Biochemist: A methionine on one of the target's strands lies in the middle of this site. The target is an NAD/NADP transhydrogenase alpha subunit-like protein from Azospirillum: MKTFILSDDAMGRPSAVLPAPTTTFTIVLSPGQAKMAPVPTGARVVLFSASAPFWARIGETAAVPTADVLDGNGPEANPVARALEGASLIGLAAASACAVSLSFYR

The starting design is an 88-residue minibinder: STLAEKIRDLRRARVREDERGTFVADIAGEAIELSAPDEEALFLYFGDVLLILSRDEDDRFVMRAYFAAEGLRKTLYFDEDGRVVRID

Backbone model:
């Protein structure tokens, strides 16, 4: 079993609490709307929280799926945390009105 | 609005600095403040279009426009008065 560890203290032990994010954006989506969110300079991790279900893609445009997506590149529903791996944009979309909070870490 | 309408509105846009030192984009008769979460880029939304203002290697303003609904990217170029002169 692998242990998921987001951060460690100065002694290499897992932290009990995440620090405050470097930058927080709120992106408001109208029903059926898609938007691109910018990634602030130097951000390596993003945490998502939202007022309603949403779809996301790191580095690419997102859309609410209307058909099966089996090509391996479908958007993620309600992701929680993702490494950005140099992406400069995050695609977001929602079927219902949705406010998405993006918390960035360096 | 249609892509053509969005581009028409952007072609008439102007970027300026207001009396408080805040960068503002005048687009389609609205004054929209740019956000500066870091020191290297300023951004705003015009509807579903993400606009990112930065400087090129010659210290001139350049704006990237990301059209989420259409899946397109375009670049806006400005004159000395902050008015759009070209969109590629």
């Amino acid at each position: 079993m692998k242990t998921f560890i987001l951060s460690d203290d100065a002694m290499g032990r897992p932290s009990a609490v995440l620090p405050a994010p470097t930058t927080t954006f709120t992106i408001v989506l109208s029903p059926g709307q898609a938007k691109m969110a910018p990634v602030p300079t130097g951000a390596r991790v993003v945490l998502f929280s939202a007022s309603a279900p949403f779809w996301a893609r790191i580095g690419e445009t997102a859309a609410v799926p209307t058909a099966d997506v089996l090509d391996g590149n479908g958007p993620e529903a309600n992701p929680v945390a993702r490494a950005l791996e140099g992406a400069s944009l995050i695609g977001l979309a929602a079927a219902s009105a949705c406010a998405v909070s993006l918390s960035f870490y360096r | 609005s249609t892509l053509a309408e969005k581009i028409r509105d952007l072609r008439r846009a102007r970027v300026r600095e207001d009396e408080r030192g805040t960068f503002v984009a005048d687009i389609a008769g609205e004054a929209i403040e740019l956000s500066a979460p870091d020191e290297e880029a300023l951004f705003l939304y015009f509807g579903d279009v993400l606009l990112i203002l930065s400087r090129d290697e010659d210290d001139r303003f350049v704006m990237r426009a990301y059209f989420a609904a259409e899946g397109l990217r375009k670049t806006l170029y400005f004159d000395e008065d902050g008015r759009v002169v070209r969109i590629d």

How do they meet?

Structural biologist: Every structure and binding effect I describe is a computed prediction, not a laboratory measurement. That methionine, M36, touches binder L50 and Y66, and its backbone hydrogen-bonds to binder Y45. Each step makes a substitution in the best design so far, the template, and is judged against it.

Biochemist: I need a binder at least as good as the template. Does L50Q clear that bar?

Structural biologist: No, it is predicted to fall far short. Binder L50 rests against target M36 and P38, and with glutamine no reliable pose emerges. A polar amide probably suits that greasy patch poorly.

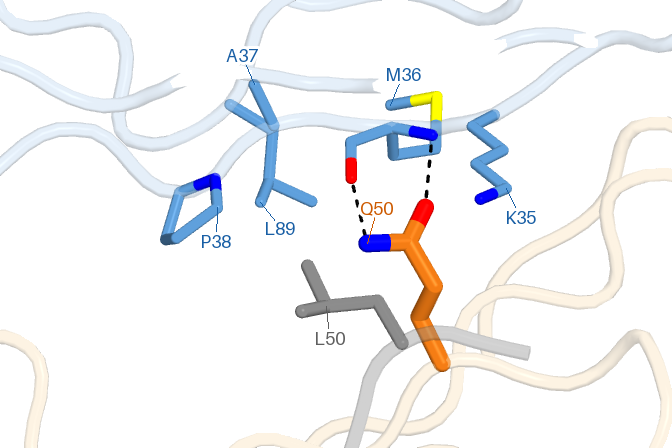
L50Q, with the old side chain gray, the new one orange, and target residues including M36 and P38 blue. These views use one predicted model apiece and draw its polar contacts as dashes; the description keeps to bonds found in a majority of the models.

Biochemist: Can L50S out-bind the template?

Structural biologist: No, modelled binding is far weaker, and the binder's placement becomes uncertain. Small, polar serine presumably cannot replace leucine's hydrophobic packing.

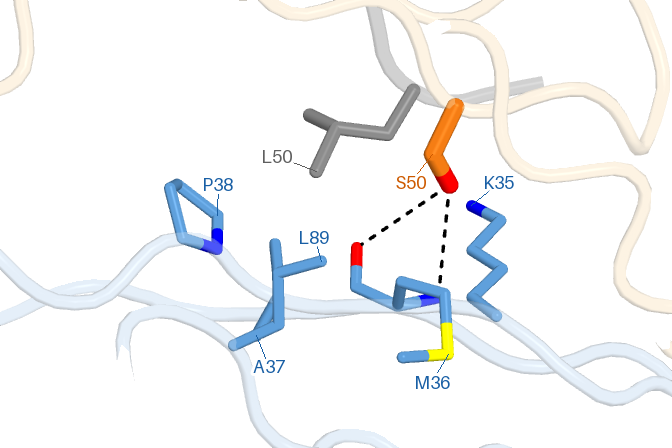
L50S beside target M36, A37 and P38.

Biochemist: Does Y45E bind more tightly?

Structural biologist: No, predicted binding is much weaker. This strand tyrosine lies against target I27 and K35 while bonding to the M36 backbone. Glutamate gives no dependable pose, perhaps because the ring's packing is gone.

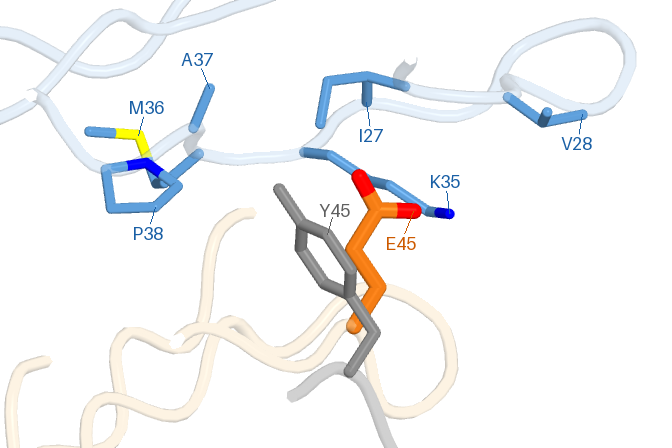
Y45E laid onto the earlier design's pose, near target I27, K35 and M36.

Biochemist: True or false: A68L would outperform the template.

Structural biologist: False, it is expected to underperform badly. Binder A68 sits in a loop against target A34 and K35. Leucine leaves the docking unresolved, suggesting there is little spare room.

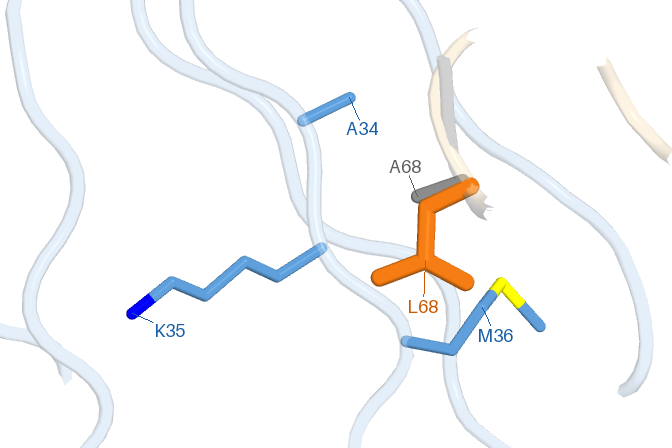
A68L laid onto the earlier design's pose, near target A34 and K35.

Biochemist: True or false: L50R changes binding very little.

Structural biologist: False, computed binding deteriorates sharply, with no convincing pose. Arginine would bring bulk and charge to where leucine meets target M36 and P38, and burying a charge is usually costly.

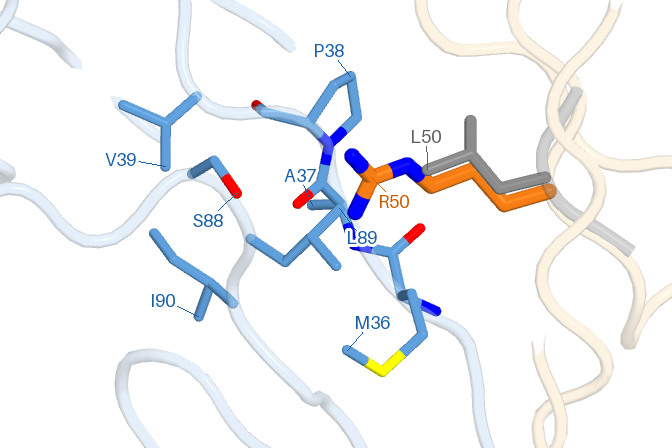
L50R laid onto the earlier design's pose, near target M36, P38 and L89.

Biochemist: What is your best estimate: does A41R strengthen, weaken or preserve binding?

Structural biologist: It strengthens it greatly, by this prediction. Binder A41, on a strand, has no steady target contact, whereas arginine hydrogen-bonds to the backbone of target V39. Its length probably lets it reach a loop carbonyl, which needs no opposite charge on the target. A41R joins the template.

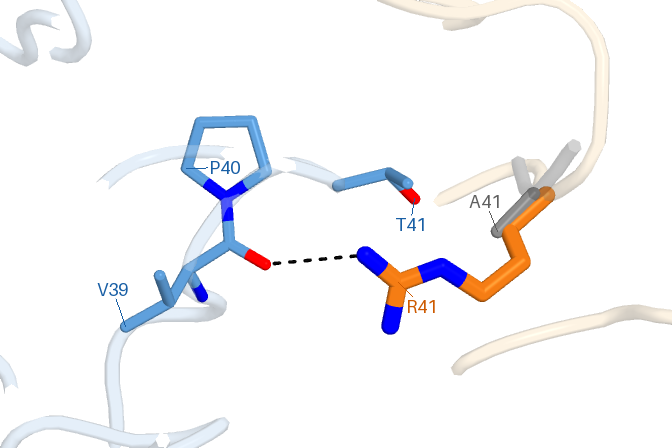
A41R beside target V39, P40 and T41.

Biochemist: Is I87M at least as good as this new template?

Structural biologist: Yes, it matches it in the prediction. Neither residue at this strand position keeps contact with the target, so a tie is unsurprising. The template retains I87.

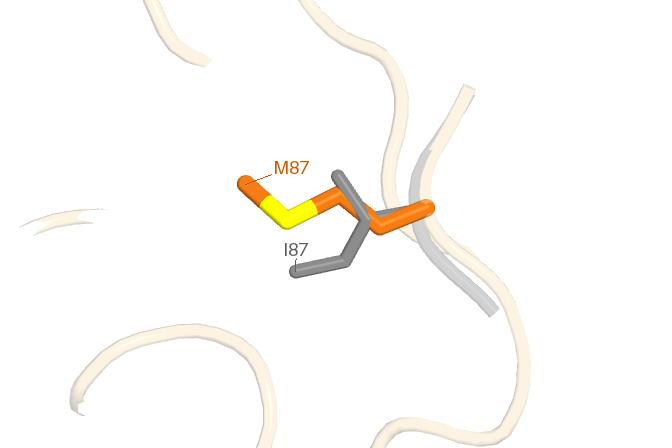
I87M, with no target residue close enough to draw.

Biochemist: Can Y45D out-bind the template?

Structural biologist: No, it is predicted to fall far short, without a trustworthy pose. Like glutamate, aspartate seems unable to replace the ring against target I27 and K35, despite the lysine's opposite charge.

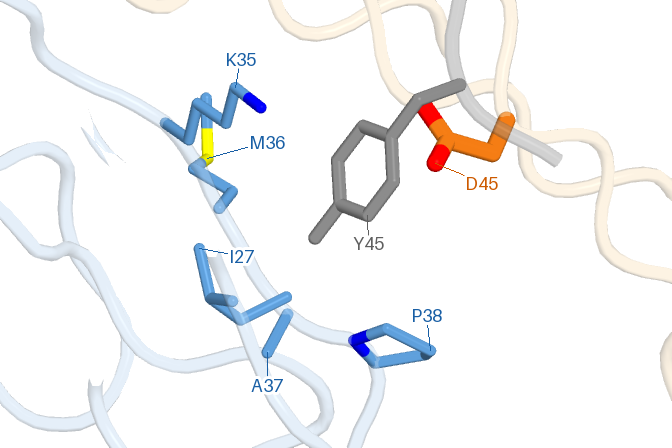
Y45D beside target I27, K35 and M36.

Biochemist: Does D48E hold the target more tightly?

Structural biologist: No, modelled binding is essentially unchanged. Binder D48 touches target Q33 from a loop. The longer glutamate also reaches target K35, and binder L50 picks up target A37, but the additions bring no evident benefit. D48 stays.

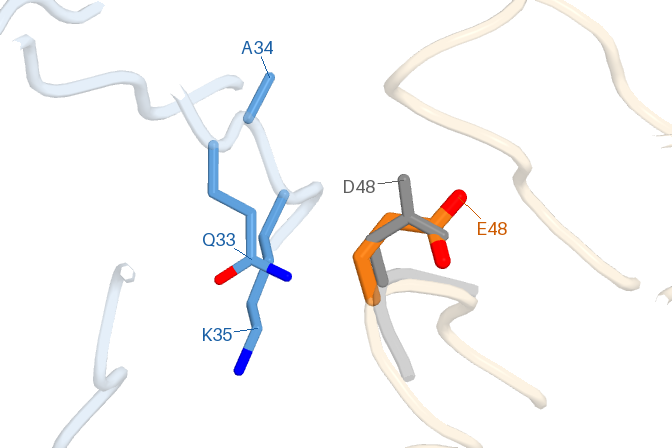
D48E beside target Q33, A34 and K35.

Biochemist: True or false: F43W would beat the template.

Structural biologist: False, it is expected to bind less well. In the template, strand residue F43 nestles against target F25 and P38. Tryptophan keeps both partners, so the contacts don't explain the loss, though its larger ring may fit awkwardly.

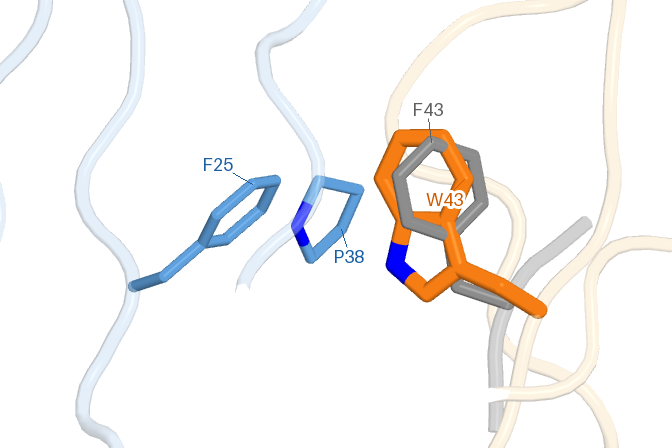
F43W beside target F25 and P38.

Biochemist: True or false: F43T makes little difference.

Structural biologist: False, predicted binding deteriorates greatly. Threonine loses steady contact with target F25 and P38. Taken with tryptophan, that suggests the patch prefers a ring of phenylalanine's size.

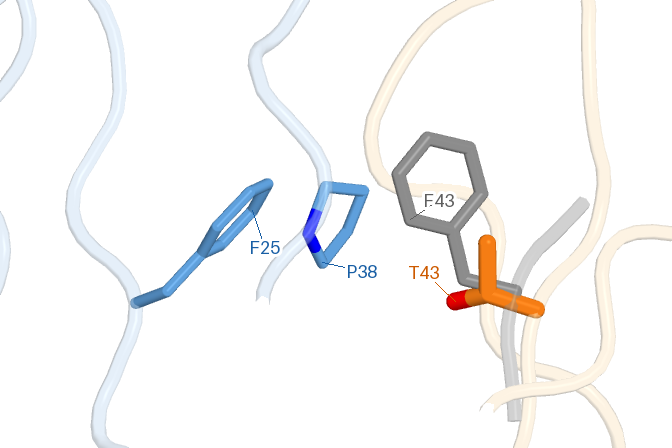
F43T beside target F25 and P38.

Biochemist: Would you estimate that P37I strengthens, weakens or preserves binding?

Structural biologist: It strengthens it, as modelled. Binder P37, on a strand, touches target F25. Isoleucine instead meets target P38 and P40, while binder L50 gains target A37. A branched hydrophobic side chain plausibly suits both those prolines and its own strand. P37I is carried forward alongside A41R.

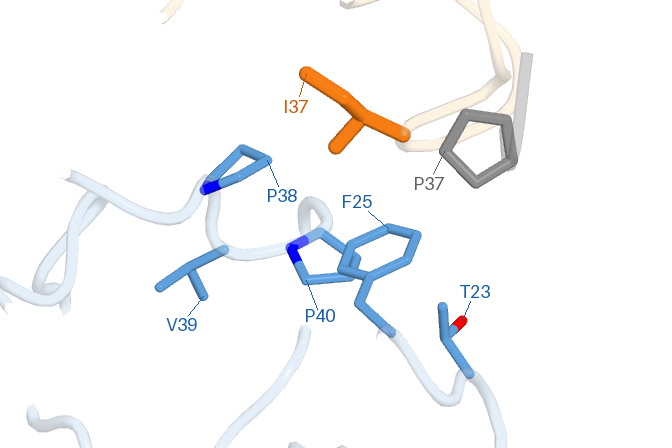
P37I beside target F25, P38 and P40.

Biochemist: Does Y45W clear the bar this template sets?

Structural biologist: No, its predicted binding falls far short. Tryptophan keeps the contacts with target I27 and K35 and the M36 backbone bond, and adds target A37. Binder R41 also gains a hydrogen bond to target T41. These contacts leave the loss unexplained.

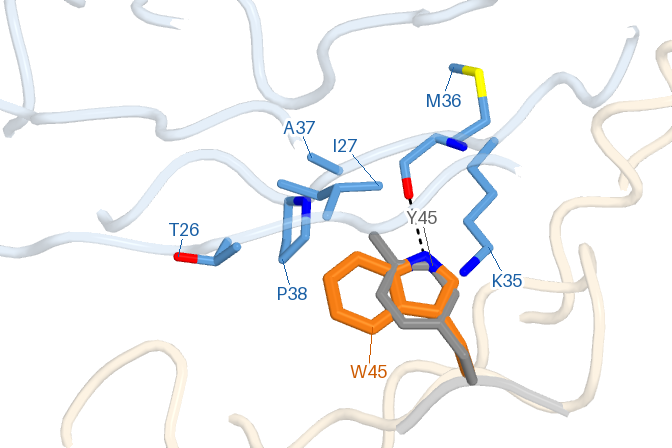
Y45W beside target I27, K35, M36 and A37.

Biochemist: Can Y45I out-bind the template?

Structural biologist: No, computed binding is weaker. Isoleucine only grazes target I27, K35 and M36, without tyrosine's hydrogen bond. Elsewhere, binder I37 loses target P40, and binder D38 and R41 lose their bonds to the target backbone, though both make new contacts with target T41. The substitution seems to disturb the wider interface.

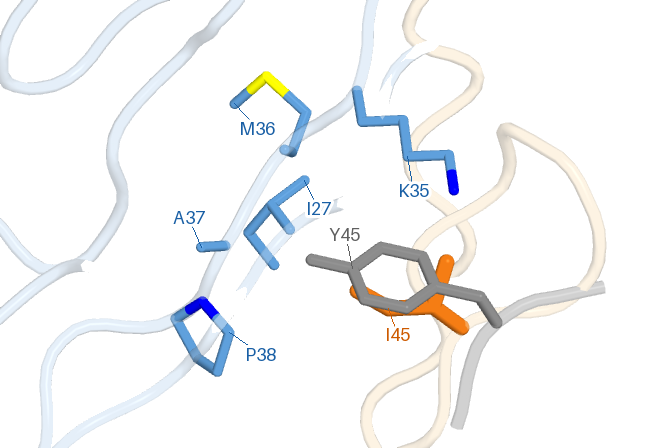
Y45I beside target I27, K35 and M36.

Biochemist: With I37 now in place, does Y45D bind more tightly than the template?

Structural biologist: No, it is again predicted to be much weaker. Aspartate hardly reaches target I27, K35 and M36, and binder Y66 loses M36. A new bond from binder R41 to target T41 apparently cannot compensate.

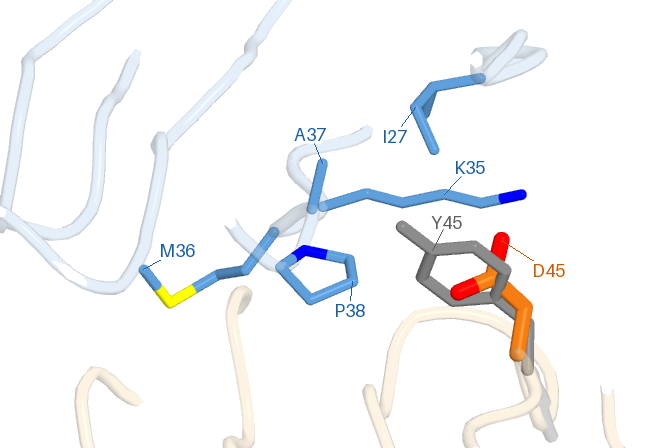
Y45D near target I27, K35, M36 and P38.

Biochemist: True or false: I37L would outperform the template.

Structural biologist: False, they are expected to tie. Leucine keeps target P38 and P40 and adds F25, while binder R41 gains a bond to target T41 and binder L50 loses target A37. Either aliphatic side chain seems to serve, and I37 stays.

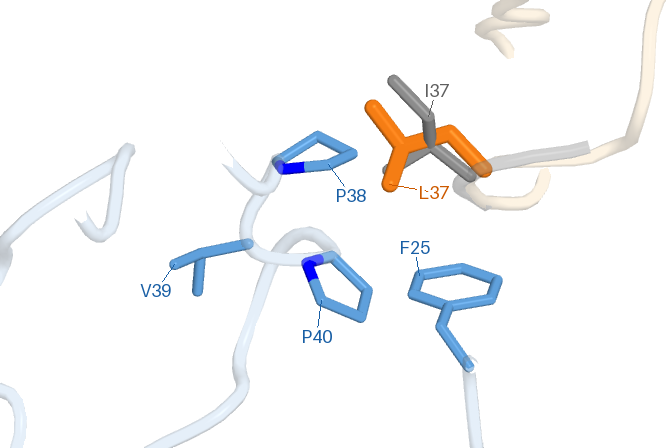
I37L beside target F25, P38 and P40.

Biochemist: True or false: L50W changes binding very little.

Structural biologist: False, modelled binding deteriorates severely. Leucine fits against target M36, A37 and P38, but tryptophan yields no credible pose. It is probably too large, so hydrophobicity alone seems insufficient.

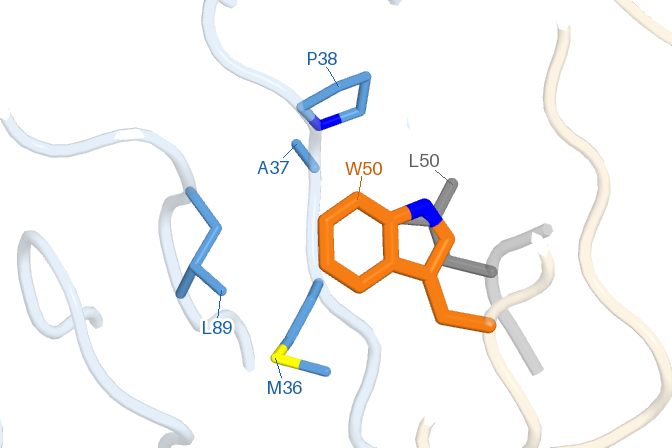
L50W beside target M36, A37 and P38.

Biochemist: What is your estimate for Y66E: stronger, weaker or preserved?

Structural biologist: Preserved, by this prediction. Like the strand tyrosine, glutamate touches target M36 and L89, perhaps through its methylene groups, and binder R41 gains a bond to target T41. The ring appears dispensable, but the template keeps Y66.

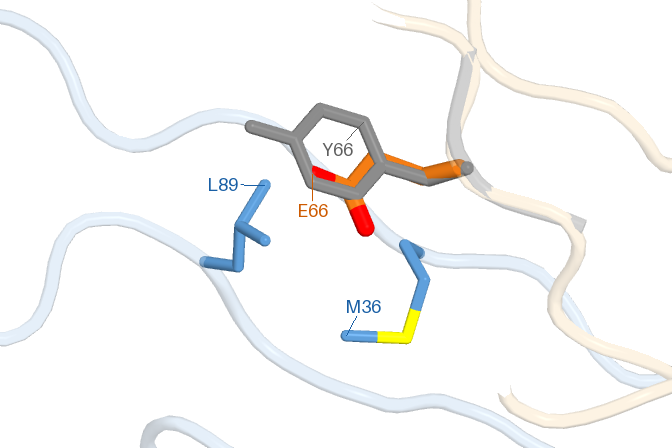
Y66E beside target M36 and L89.

Biochemist: Is G47D at least as good as the template?

Structural biologist: No, it is predicted to fall short. Glycine and aspartate both merely brush target Q33 and K35, so the contacts offer no explanation. This binder loop may need glycine's backbone freedom, or may tolerate another charge beside its D48 poorly.

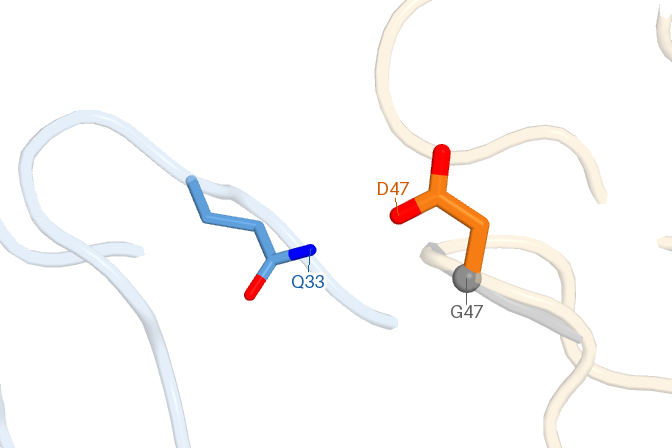
G47D beside target Q33.

Biochemist: Which design is best overall?

Structural biologist: P37I/A41R, which has a confidently modelled interface and is predicted to bind far better than the start: STLAEKIRDLRRARVREDERGTFVADIAGEAIELSAIDEERLFLYFGDVLLILSRDEDDRFVMRAYFAAEGLRKTLYFDEDGRVVRID

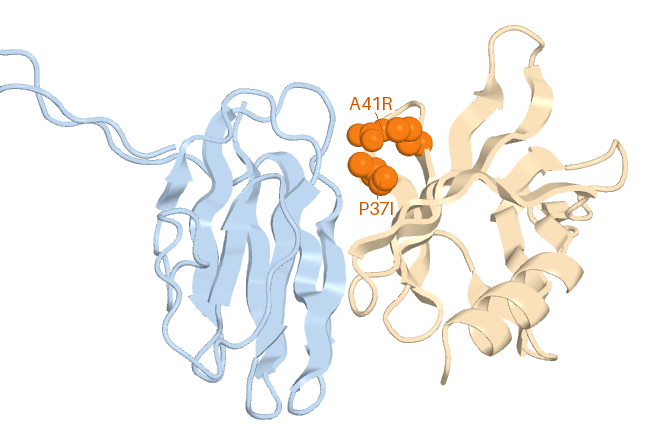
The whole final complex, with the target pale blue, the binder pale orange and the P37I/A41R side chains as orange spheres.

Biochemist: So what does this target want from a binder?

Structural biologist: The predictions favor closely sized hydrophobic side chains along the target strand that carries M36 and P38. On the binder, that means leucine at 50, phenylalanine at 43 against target F25 and P38, and tyrosine at 45 to cover target I27 and K35 and bond to the M36 backbone.

At the adjoining target loop, they favor isoleucine or leucine at binder 37 against the prolines, and arginine at binder 41 reaching the target V39 backbone. Binder D38 bonds to target T41, though no step tests its importance.

Binder positions 48, 66 and 87 each tolerate the one substitution tried. The predictions argue against polar or oversized residues at 50, acids, isoleucine or tryptophan at 45, and threonine or tryptophan at 43. In the binder's loops, they favor keeping the small G47 and A68 over aspartate and leucine, respectively.